# Reworking a nanobody against a nickel superoxide dismutase maturation protease, variant by variant

The target is the nickel-type superoxide dismutase maturation protease from a Chloroflexota bacterium; the stretch used may be one domain of it. All structures and binding outcomes below were computed, and none was measured at the bench.

Target sequence: MPGRRWRFAAFPMRIHGSSMLPLLPEGALVLAVPVSARTVLRVGDVVAARRPDRPQVELIKRISEIRAPGTYYLLGDNPLESTDSRHFGVVTQEHMTARVRWRYWPFPPRALS

The binder is a nanobody of 119 residues, numbered straight along the chain and not by an antibody scheme.

Starting design: QVQLQESGGGLVQAGGSLRLSCAASGTDFDEDAWGWYRQAPGKQREWVAGILPLGIATYADFVKGRFTISRDNAKNTVFLQMNSLKPEDTAVYYCNRINPPSSGGGDPWGKGTQVTVSS

Here is the predicted structure of the unmutated complex.
């Protein structure tokens, strides 16, 4: 069978806020893939995660450190404008919703993780 | 290691068309994003177009409406259809995989393919 169908594995997202400047400004368009319990995440990956102390809040941050298996310290790329693990501590795998893979706007496109 | 071969360049009159091809190997082609870049004499290499998984295509402002990037996953090939060519499109055209900043360096560049647009 030629090629895989990408539409079912990846989905678009719009970025809000300034915590991931300069790479992901307000309104940036990205392509993300879902995270499951089996997904291997690494330092440097950009992720969507539910904030553990406010699970209704979803945020986009970078994994700066893996402190134990499935336990991640998340930082925004723009520390002055970011509420991240400095404020709410580590985030476990169960709170990870997606890995943000590509920015397709603004141009030029960039792979994120 | 990714290996790339660009082709399809040539000499064409202004207003003409060319179709560039980039054959890629040494990668999981379907999972990767691909870009076309160009370098004119005395200038730095610049991004022209990109195609992501799901077929999302993006273009530099100078290209809008004239070029179309596409991919054929069965052939591990990226294409750039270039229409309404102008003398300022004269350059060596390169393809490459779009890599994340945190990966171990970028992939090597191919030799490129020369596009020359005469008036």
């Amino acid at each position: 069978m030629p090629g895989r169908r990408w539409r079912f594995a990846a989905f678009p997202m719009r970025i809000h806020g300034s915590s991931m400047l300069p790479l992901l400004p307000e309104g940036a368009l990205v392509l993300a893939v879902p995270v499951s319990a089996r997904t291997v995440l690494r330092v440097g990956d950009v992720v969507a995660a539910r904030r553990p102390d406010r699970p209704q809040v979803e945020l986009i941050k970078r994994i700066s450190e893996i402190r134990a298996p499935g336990t991640y310290y998340l930082l925004g790329d723009n520390p002055l404008e970011s509420t991240d693990s400095r404020h709410f501590g580590v985030v476990t795998q169960e709170h990870m919703t997606a890995r943000v893979r590509w920015r397709y706007w603004p141009f030029p496109p960039r792979a994120l993780s | 290691q990714v290996q790339l071969q660009e082709s399809g360049g040539g000499l064409v009159q202004a207003g003409g068309s060319l179709r560039l091809s980039c054959a890629a190997s040494g990668t999981d082609f379907d999972e990767d994003a691909w870009g076309w870049y160009r370098q004119a004499p005395g200038k730095q290499r610049e991004w022209v177009a990109g195609i992501l998984p799901l077929g999302i295509a993006t273009y530099a402002d100078f290209v809008k409406g004239r070029f179309t990037i596409s991919r054929d996953n069965a052939k591990n090939t990226v294409f750039l259809q270039m229409n309404s060519l102008k003398p300022e499109d004269t350059a060596v055209y390169y393809c490459n995989r779009i890599n994340p900043p945190s990966s171990g360096g970028g992939d090597p560049w191919g030799k490129g393919t020369q596009v020359t647009v005469s008036s």

Three loops matter here. CDR1 carries a run of acids (Asp30, Glu31, Asp32), CDR2 is mostly greasy (Leu52, Pro53, Leu54, Ile56), and CDR3 opens with Ile98, Asn99, Pro100 and Pro101. As for how it sits, the model could not place the starting design on the target reliably, so its contacts can't be read. Each variant was compared with the incumbent, meaning the best design so far.

## 1. L54F/I56T/T58N

All three mutations fell in CDR2, and the predicted binding outcome, with the starting design as the point of comparison, was a loss. The incumbent stayed. Neither design had a dependable pose, so contacts can't explain the result. One possible factor is that I56T gave up a greasy side chain for a more polar one, but the three changes can't be separated.

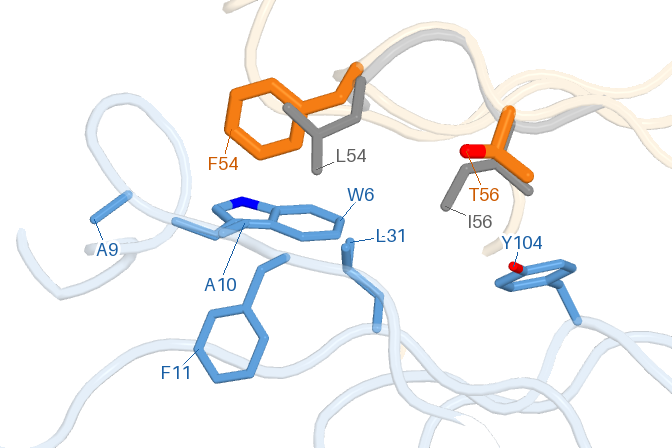
Close-up of L54F and I56T, with the old binder laid onto the new pose: old side chains in gray, new ones in orange, and target residues Trp6, Ala9, Ala10, Phe11, Leu31 and Tyr104 in blue. Here and below, any dashes link polar atoms that lie close in one sampled model; the text follows the consensus of the predictions, so the two can differ.

## 2. P53F/Y59N/I98Y

This variant changed Pro53 and Tyr59 in CDR2 and Ile98 in CDR3. Scored against the incumbent, its predicted binding was judged worse, and it was dropped. Again there was no reliable placement before or after. Y59N removed an aromatic ring while the other two mutations added one each, so any of them could have done the damage.

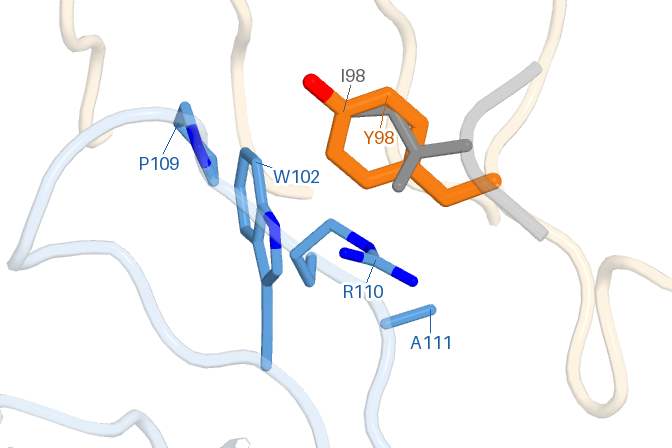
Close-up of I98Y, with target residues Trp102, Pro109, Arg110 and Ala111.

## 3. D30K/L52Y/P100R

One mutation landed in each loop: D30K in CDR1, L52Y in CDR2, P100R in CDR3. With them applied, binding to the target was presumably reduced, and the incumbent was kept. The poses were still unreadable. Two of the mutations added positive charge, which is a plausible handicap against a target whose first residues include Arg4, Arg5 and Arg7, though that is only an inference.

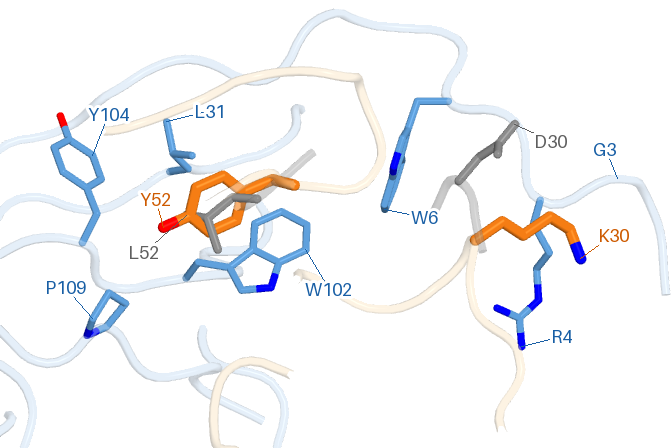
Close-up of L52Y and D30K, with target residues Gly3, Arg4, Trp6, Leu31, Trp102, Tyr104 and Pro109.

## 4. Y59F

This single mutation near the end of CDR2 took one hydroxyl off Tyr59. The variant's engagement with the target likely improved, and it became the incumbent. Tyr59 had no readable contact before; Phe59 was modelled making a slight touch on the target's Phe107. Losing a polar group may suit a spot near another aromatic ring, but so light a contact explains the gain only in part.

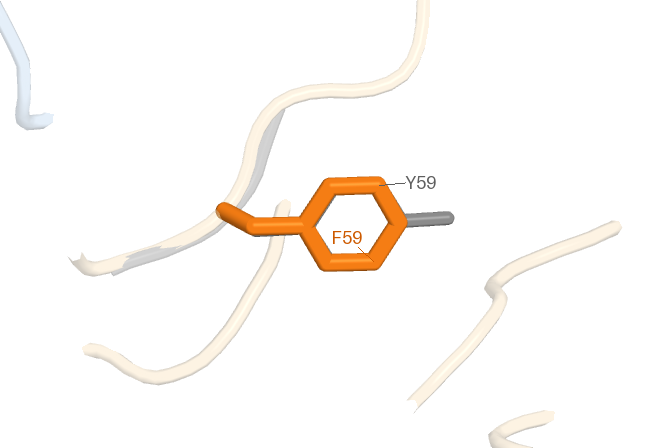
Close-up of Y59F, where no target residue lies close enough to be drawn.

## 5. D30S/L52I/P101S

The mutations were D30S in CDR1, L52I in CDR2 and P101S in CDR3. Under them, predicted affinity for the target went down by a wide margin, and the Y59F design remained the incumbent. In that design Asp30 formed a salt bridge with the target's Arg7, Leu52 lay against Trp102 and Tyr104, and Pro101 lightly met Ala111. The variant had no reliable pose. Serine can't replace the charge of Asp30, which may have contributed, but the three mutations were never separated.

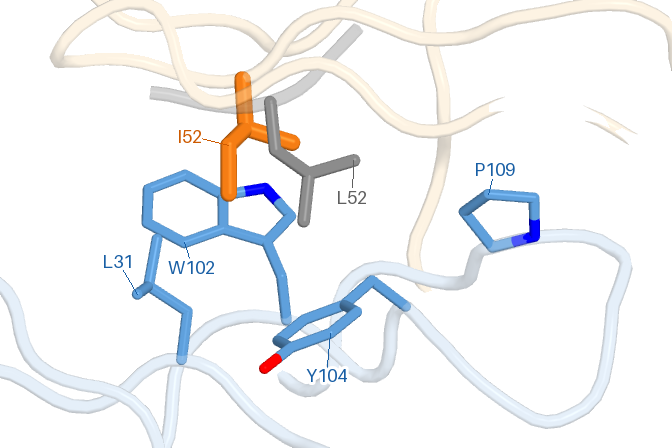
Close-up of L52I, with target residues Leu31, Trp102, Tyr104 and Pro109.

## 6. E31Y

Here the acid next to Asp30 in CDR1 became a tyrosine. In simulations of the complex, this variant was predicted to bind far less favorably than the incumbent, so it was discarded. Glu31 had only brushed the target's Gly3, Arg4, Arg101 and Trp102, and no trustworthy contact remained for Tyr31. Two of those four neighbors are arginines, so losing a negative charge is a reasonable suspect, even though the original contacts were light.

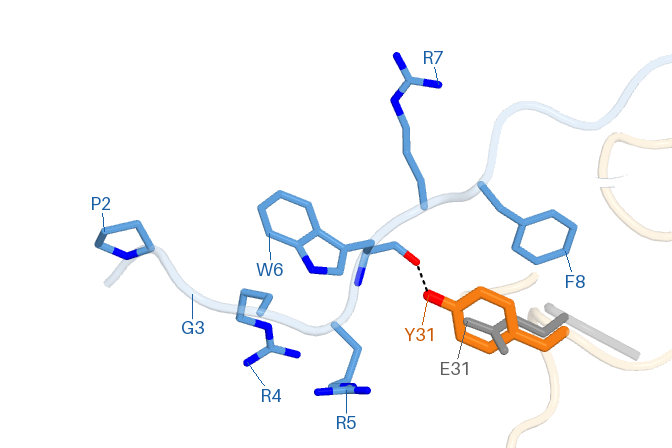
Close-up of E31Y, with target residues Pro2, Gly3, Arg4, Arg5, Trp6, Arg7 and Phe8.

## 7. D30W/T58V/P100L

This variant combined D30W in CDR1, T58V in CDR2 and P100L in CDR3. The predicted binding outcome, set against the incumbent, was a heavy loss, and nothing was carried forward. The incumbent's Asp30 paired with the target's Arg7, Thr58 rested on Tyr104 and Phe107, and Pro100 sat against Ala111 and Ser113. None of these contacts could be seen reliably afterward. Tryptophan can't form the salt bridge that Asp30 did, which may be part of the story, but the blame can't be divided.

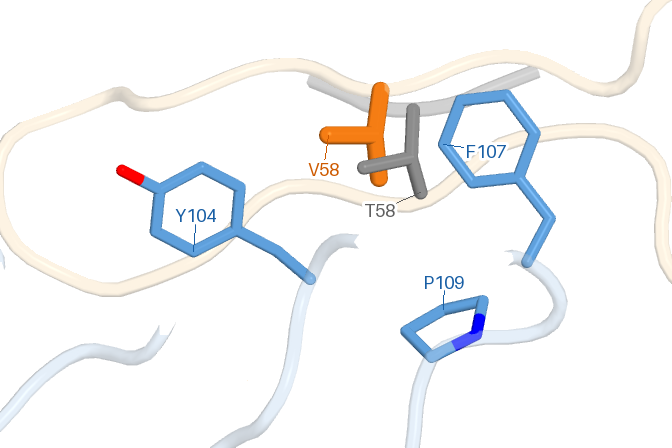
Close-up of T58V, with target residues Tyr104, Phe107 and Pro109.

## 8. N99G

A single CDR3 mutation stripped Asn99 of its side chain. Scored against the incumbent, the variant's predicted binding was judged far better, and it became the new incumbent. Asn99 had only grazed the target's Ala111; Gly99 was modelled in a backbone-to-backbone hydrogen bond with it. Next door, Pro101 gained contacts with Leu23 and Arg110, while Thr58 lost its contact with Tyr104. The likely reason is that glycine, having no side chain, lets the loop come close to Ala111.

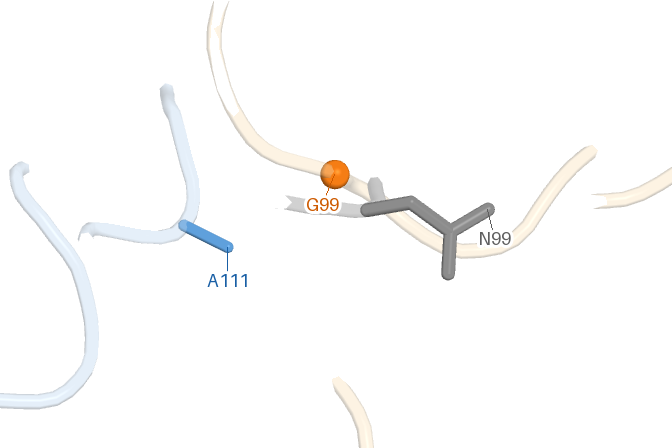
Close-up of N99G, with target residue Ala111.

## 9. P101G

This mutation replaced a CDR3 proline with glycine. With P101G applied, binding to the target was presumably maintained at about the same level, so the N99G design stayed the incumbent. Pro101 had rested on the target's Leu23 and Arg110; Gly101 only skimmed Arg110. Thr58 also lost Phe107, yet the binder's Asp32 picked up a salt bridge with Arg101. The new charge pair may have offset the lost greasy contact.

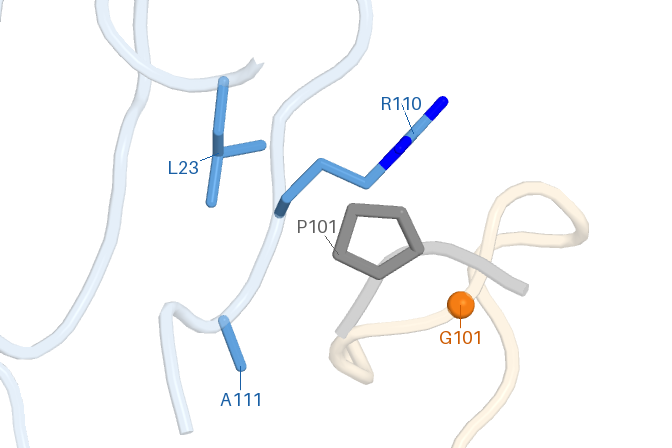
Close-up of P101G, with target residues Leu23, Arg110 and Ala111.

## 10. L54F/I56T/P100E

Two CDR2 mutations, L54F and I56T, were joined by P100E in CDR3. The variant's engagement with the target likely faded badly, and it was rejected. In the incumbent, Leu54 sat on the target's Ala10, Ile56 on Leu31 and Tyr104, and Pro100 on Ala111. The model gave no dependable position for the replacements. I56T put a polar group where a greasy one had met Leu31 and Tyr104, which probably didn't help, though the individual effects are unknown.

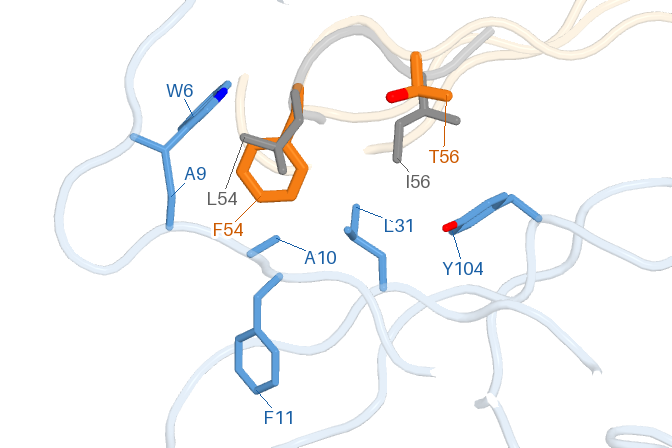
Close-up of L54F and I56T, with the variant laid onto the earlier design's pose and target residues Trp6, Ala9, Ala10, Phe11, Leu31 and Tyr104.

## 11. I56L

This one tested Ile56 in CDR2 alone, swapping it for its isomer leucine. Under I56L, predicted affinity for the target went down sharply, and the incumbent held. Ile56 had been nestled against the target's Leu31 and Tyr104, while Leu56 had no reliable contact. The two side chains are equally greasy and have the same number of atoms, so the difference presumably lies in their shape.

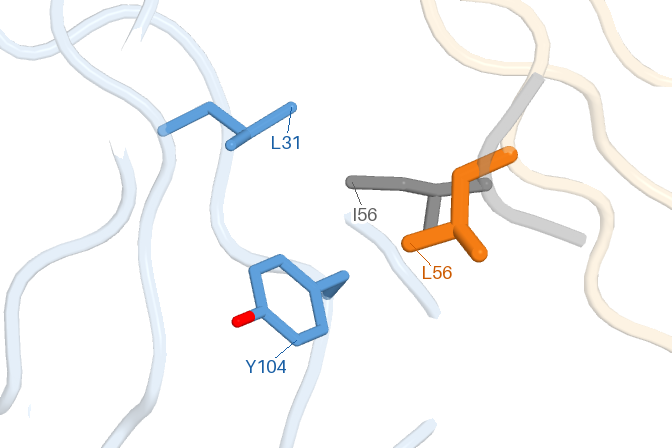
Close-up of I56L, with target residues Leu31 and Tyr104.

## 12. D30E/W34F/L54V

D30E and W34F changed CDR1, and L54V changed CDR2. In simulations of the complex, this variant was predicted to bind more favorably than the incumbent, and all three mutations were carried forward. Asp30 had no steady contact in the N99G design; Glu30 lightly touched the target's Arg4. Position 34 had no steady contact before or after. Leu54 had lain on Ala10, whereas Val54 settled on Trp6 and Leu31. That greasy contact is the clearest change, but the gain belongs to the trio until someone splits it.

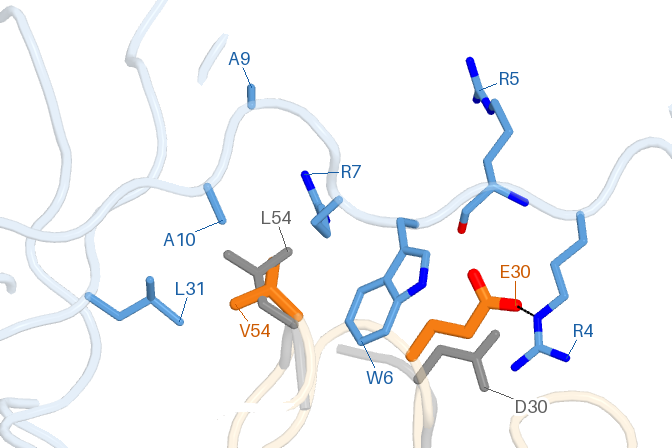
Close-up of L54V and D30E, with target residues Arg4, Arg5, Trp6, Arg7, Ala9, Ala10 and Leu31.

## 13. E31W/L52V/P100L

This variant carried E31W in CDR1, L52V in CDR2 and P100L in CDR3. The predicted binding outcome, with the incumbent as the yardstick, was a large loss, and the variant went no further. The incumbent's Glu31 formed a salt bridge with the target's Arg7, Leu52 lay across Leu31, Trp102 and Tyr104, and Pro100 met Ala111. No contact at these positions was reliable afterward. E31W discarded the charge that paired with Arg7, a likely contributor among three possible ones.

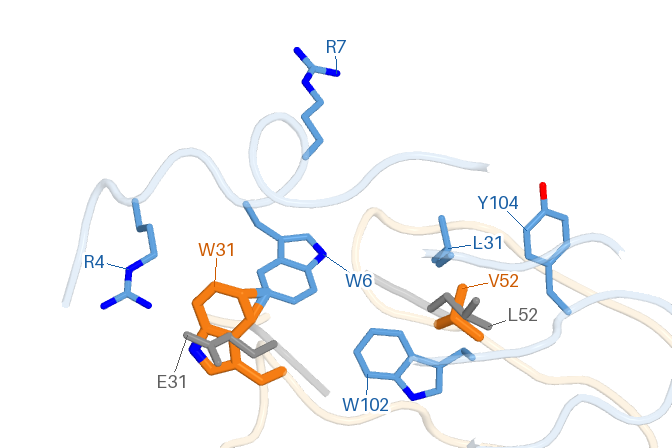
Close-up of E31W and L52V, with target residues Arg4, Trp6, Arg7, Leu31, Trp102 and Tyr104.

## 14. T58Y

A single CDR2 mutation turned Thr58 into a much larger aromatic residue. Scored against the incumbent, its predicted binding was judged far worse, and it was dropped. Thr58 had rested on the target's Phe107, but Tyr58 had no dependable placement. An aromatic might be expected to like Phe107, so the likelier problem is size: there may be no room for the ring.

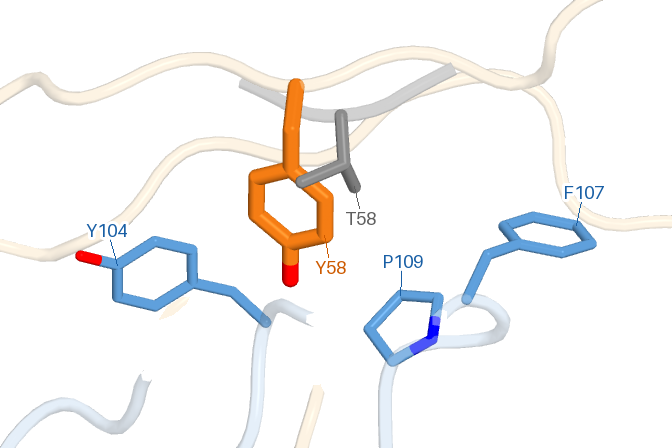
Close-up of T58Y, with target residues Tyr104, Phe107 and Pro109.

## 15. G99T

This mutation put a branched, polar side chain on Gly99 in CDR3. With it applied, binding to the target was presumably much reduced, and the incumbent stayed. Gly99's backbone hydrogen bond with the target's Ala111 gave way to a faint touch. Pro53 also let go of Leu31, and Pro101 lost Leu23 and Arg110. Added bulk beside Ala111 probably pushed the loop off its footing.

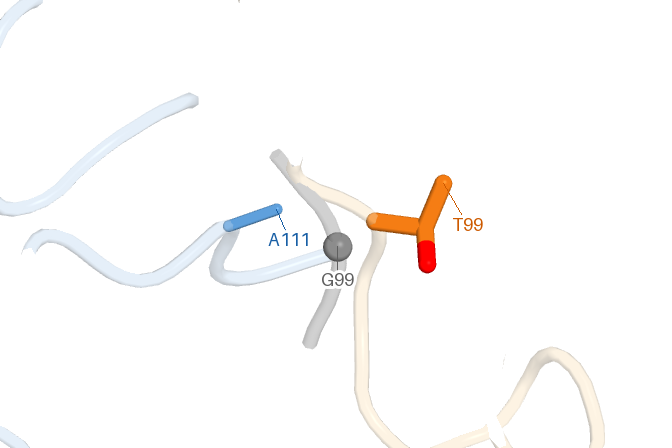
Close-up of G99T, with target residue Ala111.

## 16. G99M

Methionine, long and flexible, was placed at the same CDR3 position. The variant's engagement with the target likely weakened, so Gly99 was retained. Met99 kept the backbone hydrogen bond with the target's Ala111, so the contacts don't explain the loss. The cost of fitting a side chain there is a possible cause.

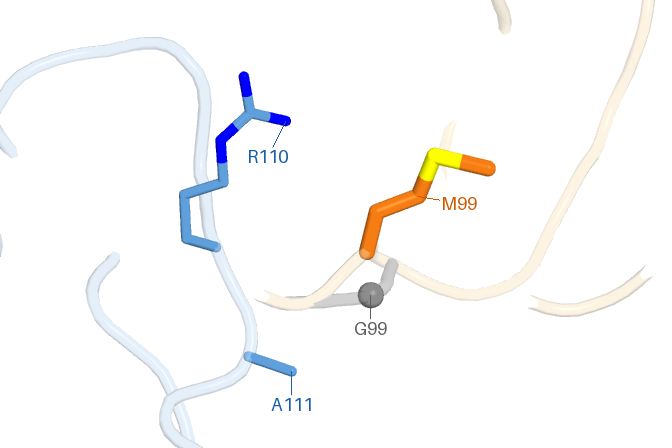
Close-up of G99M, with target residues Arg110 and Ala111.

## 17. I98Y

This CDR3 mutation, seen earlier in a group, was now made alone. Under I98Y, predicted affinity for the target went down steeply, and the incumbent was unchanged. Ile98 had sat on the target's Pro109 and Arg110; Tyr98 had no reliable contact. Tyrosine is bulkier and carries a hydroxyl, and either feature could make it a poor fit.

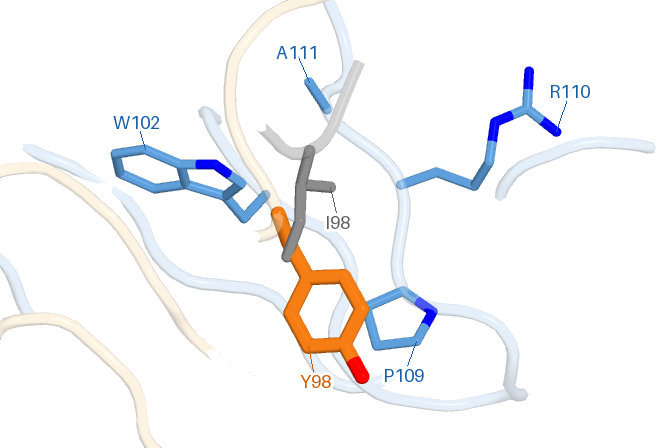
Close-up of I98Y, with target residues Trp102, Pro109, Arg110 and Ala111.

## 18. G99V

Here Gly99 in CDR3 became valine, which is branched but greasy. In simulations of the complex, the variant was predicted to bind less favorably than the incumbent and was set aside. The hydrogen bond with the target's Ala111 shrank to a light touch, and Pro101 lost Leu23 and Arg110. The binder's Ala60 did gain Phe107, apparently without making up the difference. As valine isn't polar, bulk looks like the simpler explanation.

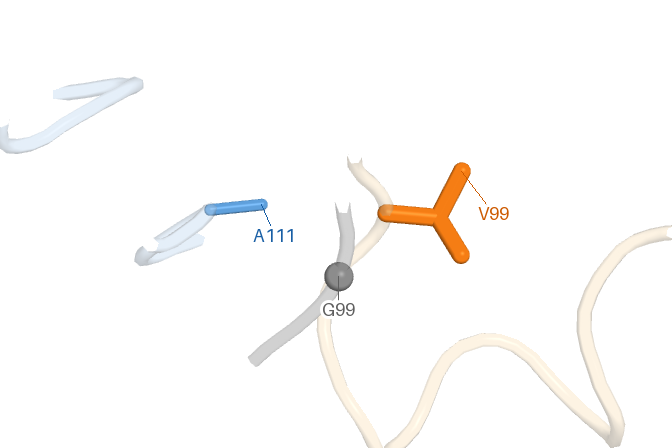
Close-up of G99V, with target residue Ala111.

## 19. V54Y

This variant swapped Val54 in CDR2 for tyrosine. The predicted binding outcome, compared with the incumbent, was a loss, and Val54 stayed. Val54 had rested on the target's Trp6 and Leu31; Tyr54 moved over to Ala9 and Ala10, and Pro53 lost Leu31. The larger ring probably couldn't use the site that valine filled.

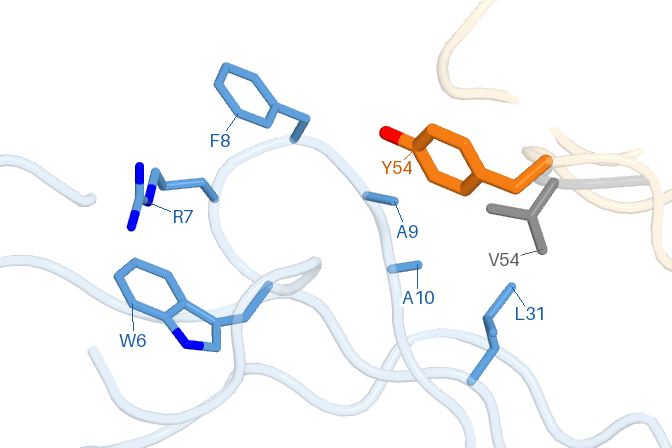
Close-up of V54Y, with target residues Trp6, Arg7, Phe8, Ala9, Ala10 and Leu31.

## The best design, and what this target wants

The overall best was the D30E/W34F/L54V variant, built on Y59F and N99G. It was predicted to bind far better than the starting design, with a confident modelled interface.

Final design: QVQLQESGGGLVQAGGSLRLSCAASGTDFEEDAFGWYRQAPGKQREWVAGILPVGIATFADFVKGRFTISRDNAKNTVFLQMNSLKPEDTAVYYCNRIGPPSSGGGDPWGKGTQVTVSS

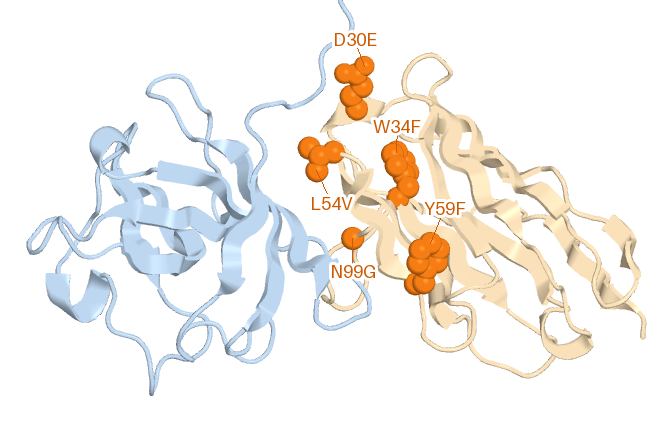
The whole final complex, with the target in pale blue, the binder in pale orange, and the side chains that differ from the start as orange spheres.

The target offers a greasy, aromatic surface (Trp6, Leu31, Trp102, Tyr104, Phe107 to Pro109) with arginines around it. The predictions favor meeting it with compact, greasy CDR2 side chains. Ile56 is the firmest case, since even leucine lost badly there. Val54 looks better than tyrosine, though its advantage over leucine was seen only in company. Leu52 and Pro53 make good modelled contacts, but their replacements were tested only in groups. Thr58 is best left alone: tyrosine by itself was costly, and the smaller replacements appeared only in losing groups. Phe59 is favored over tyrosine, and the framework's Trp47 adds contact with Phe107, Pro108 and Pro109.

In CDR1, keep Glu31 for Arg7: tyrosine alone lost heavily, and tryptophan lost in a group. An acid at position 30 also seems sensible, because lysine, serine and tryptophan all appeared in losing groups and glutamate in a winning one, but no variant isolated it.

In CDR3, keep glycine at 99. Asparagine, threonine, methionine and valine all came out behind it, whether or not the hydrogen bond with Ala111 survived. Keep Ile98 too, and avoid tyrosine there. Pro100 sits on Ala111, and every group that replaced it lost, so leaving it alone is the cautious choice. Pro101 looks more forgiving, since glycine was about as good, though serine was tried only in a losing group.

Above all, the predictions warn against bulk at positions 54, 58 and 99, and against giving up the acid at 31.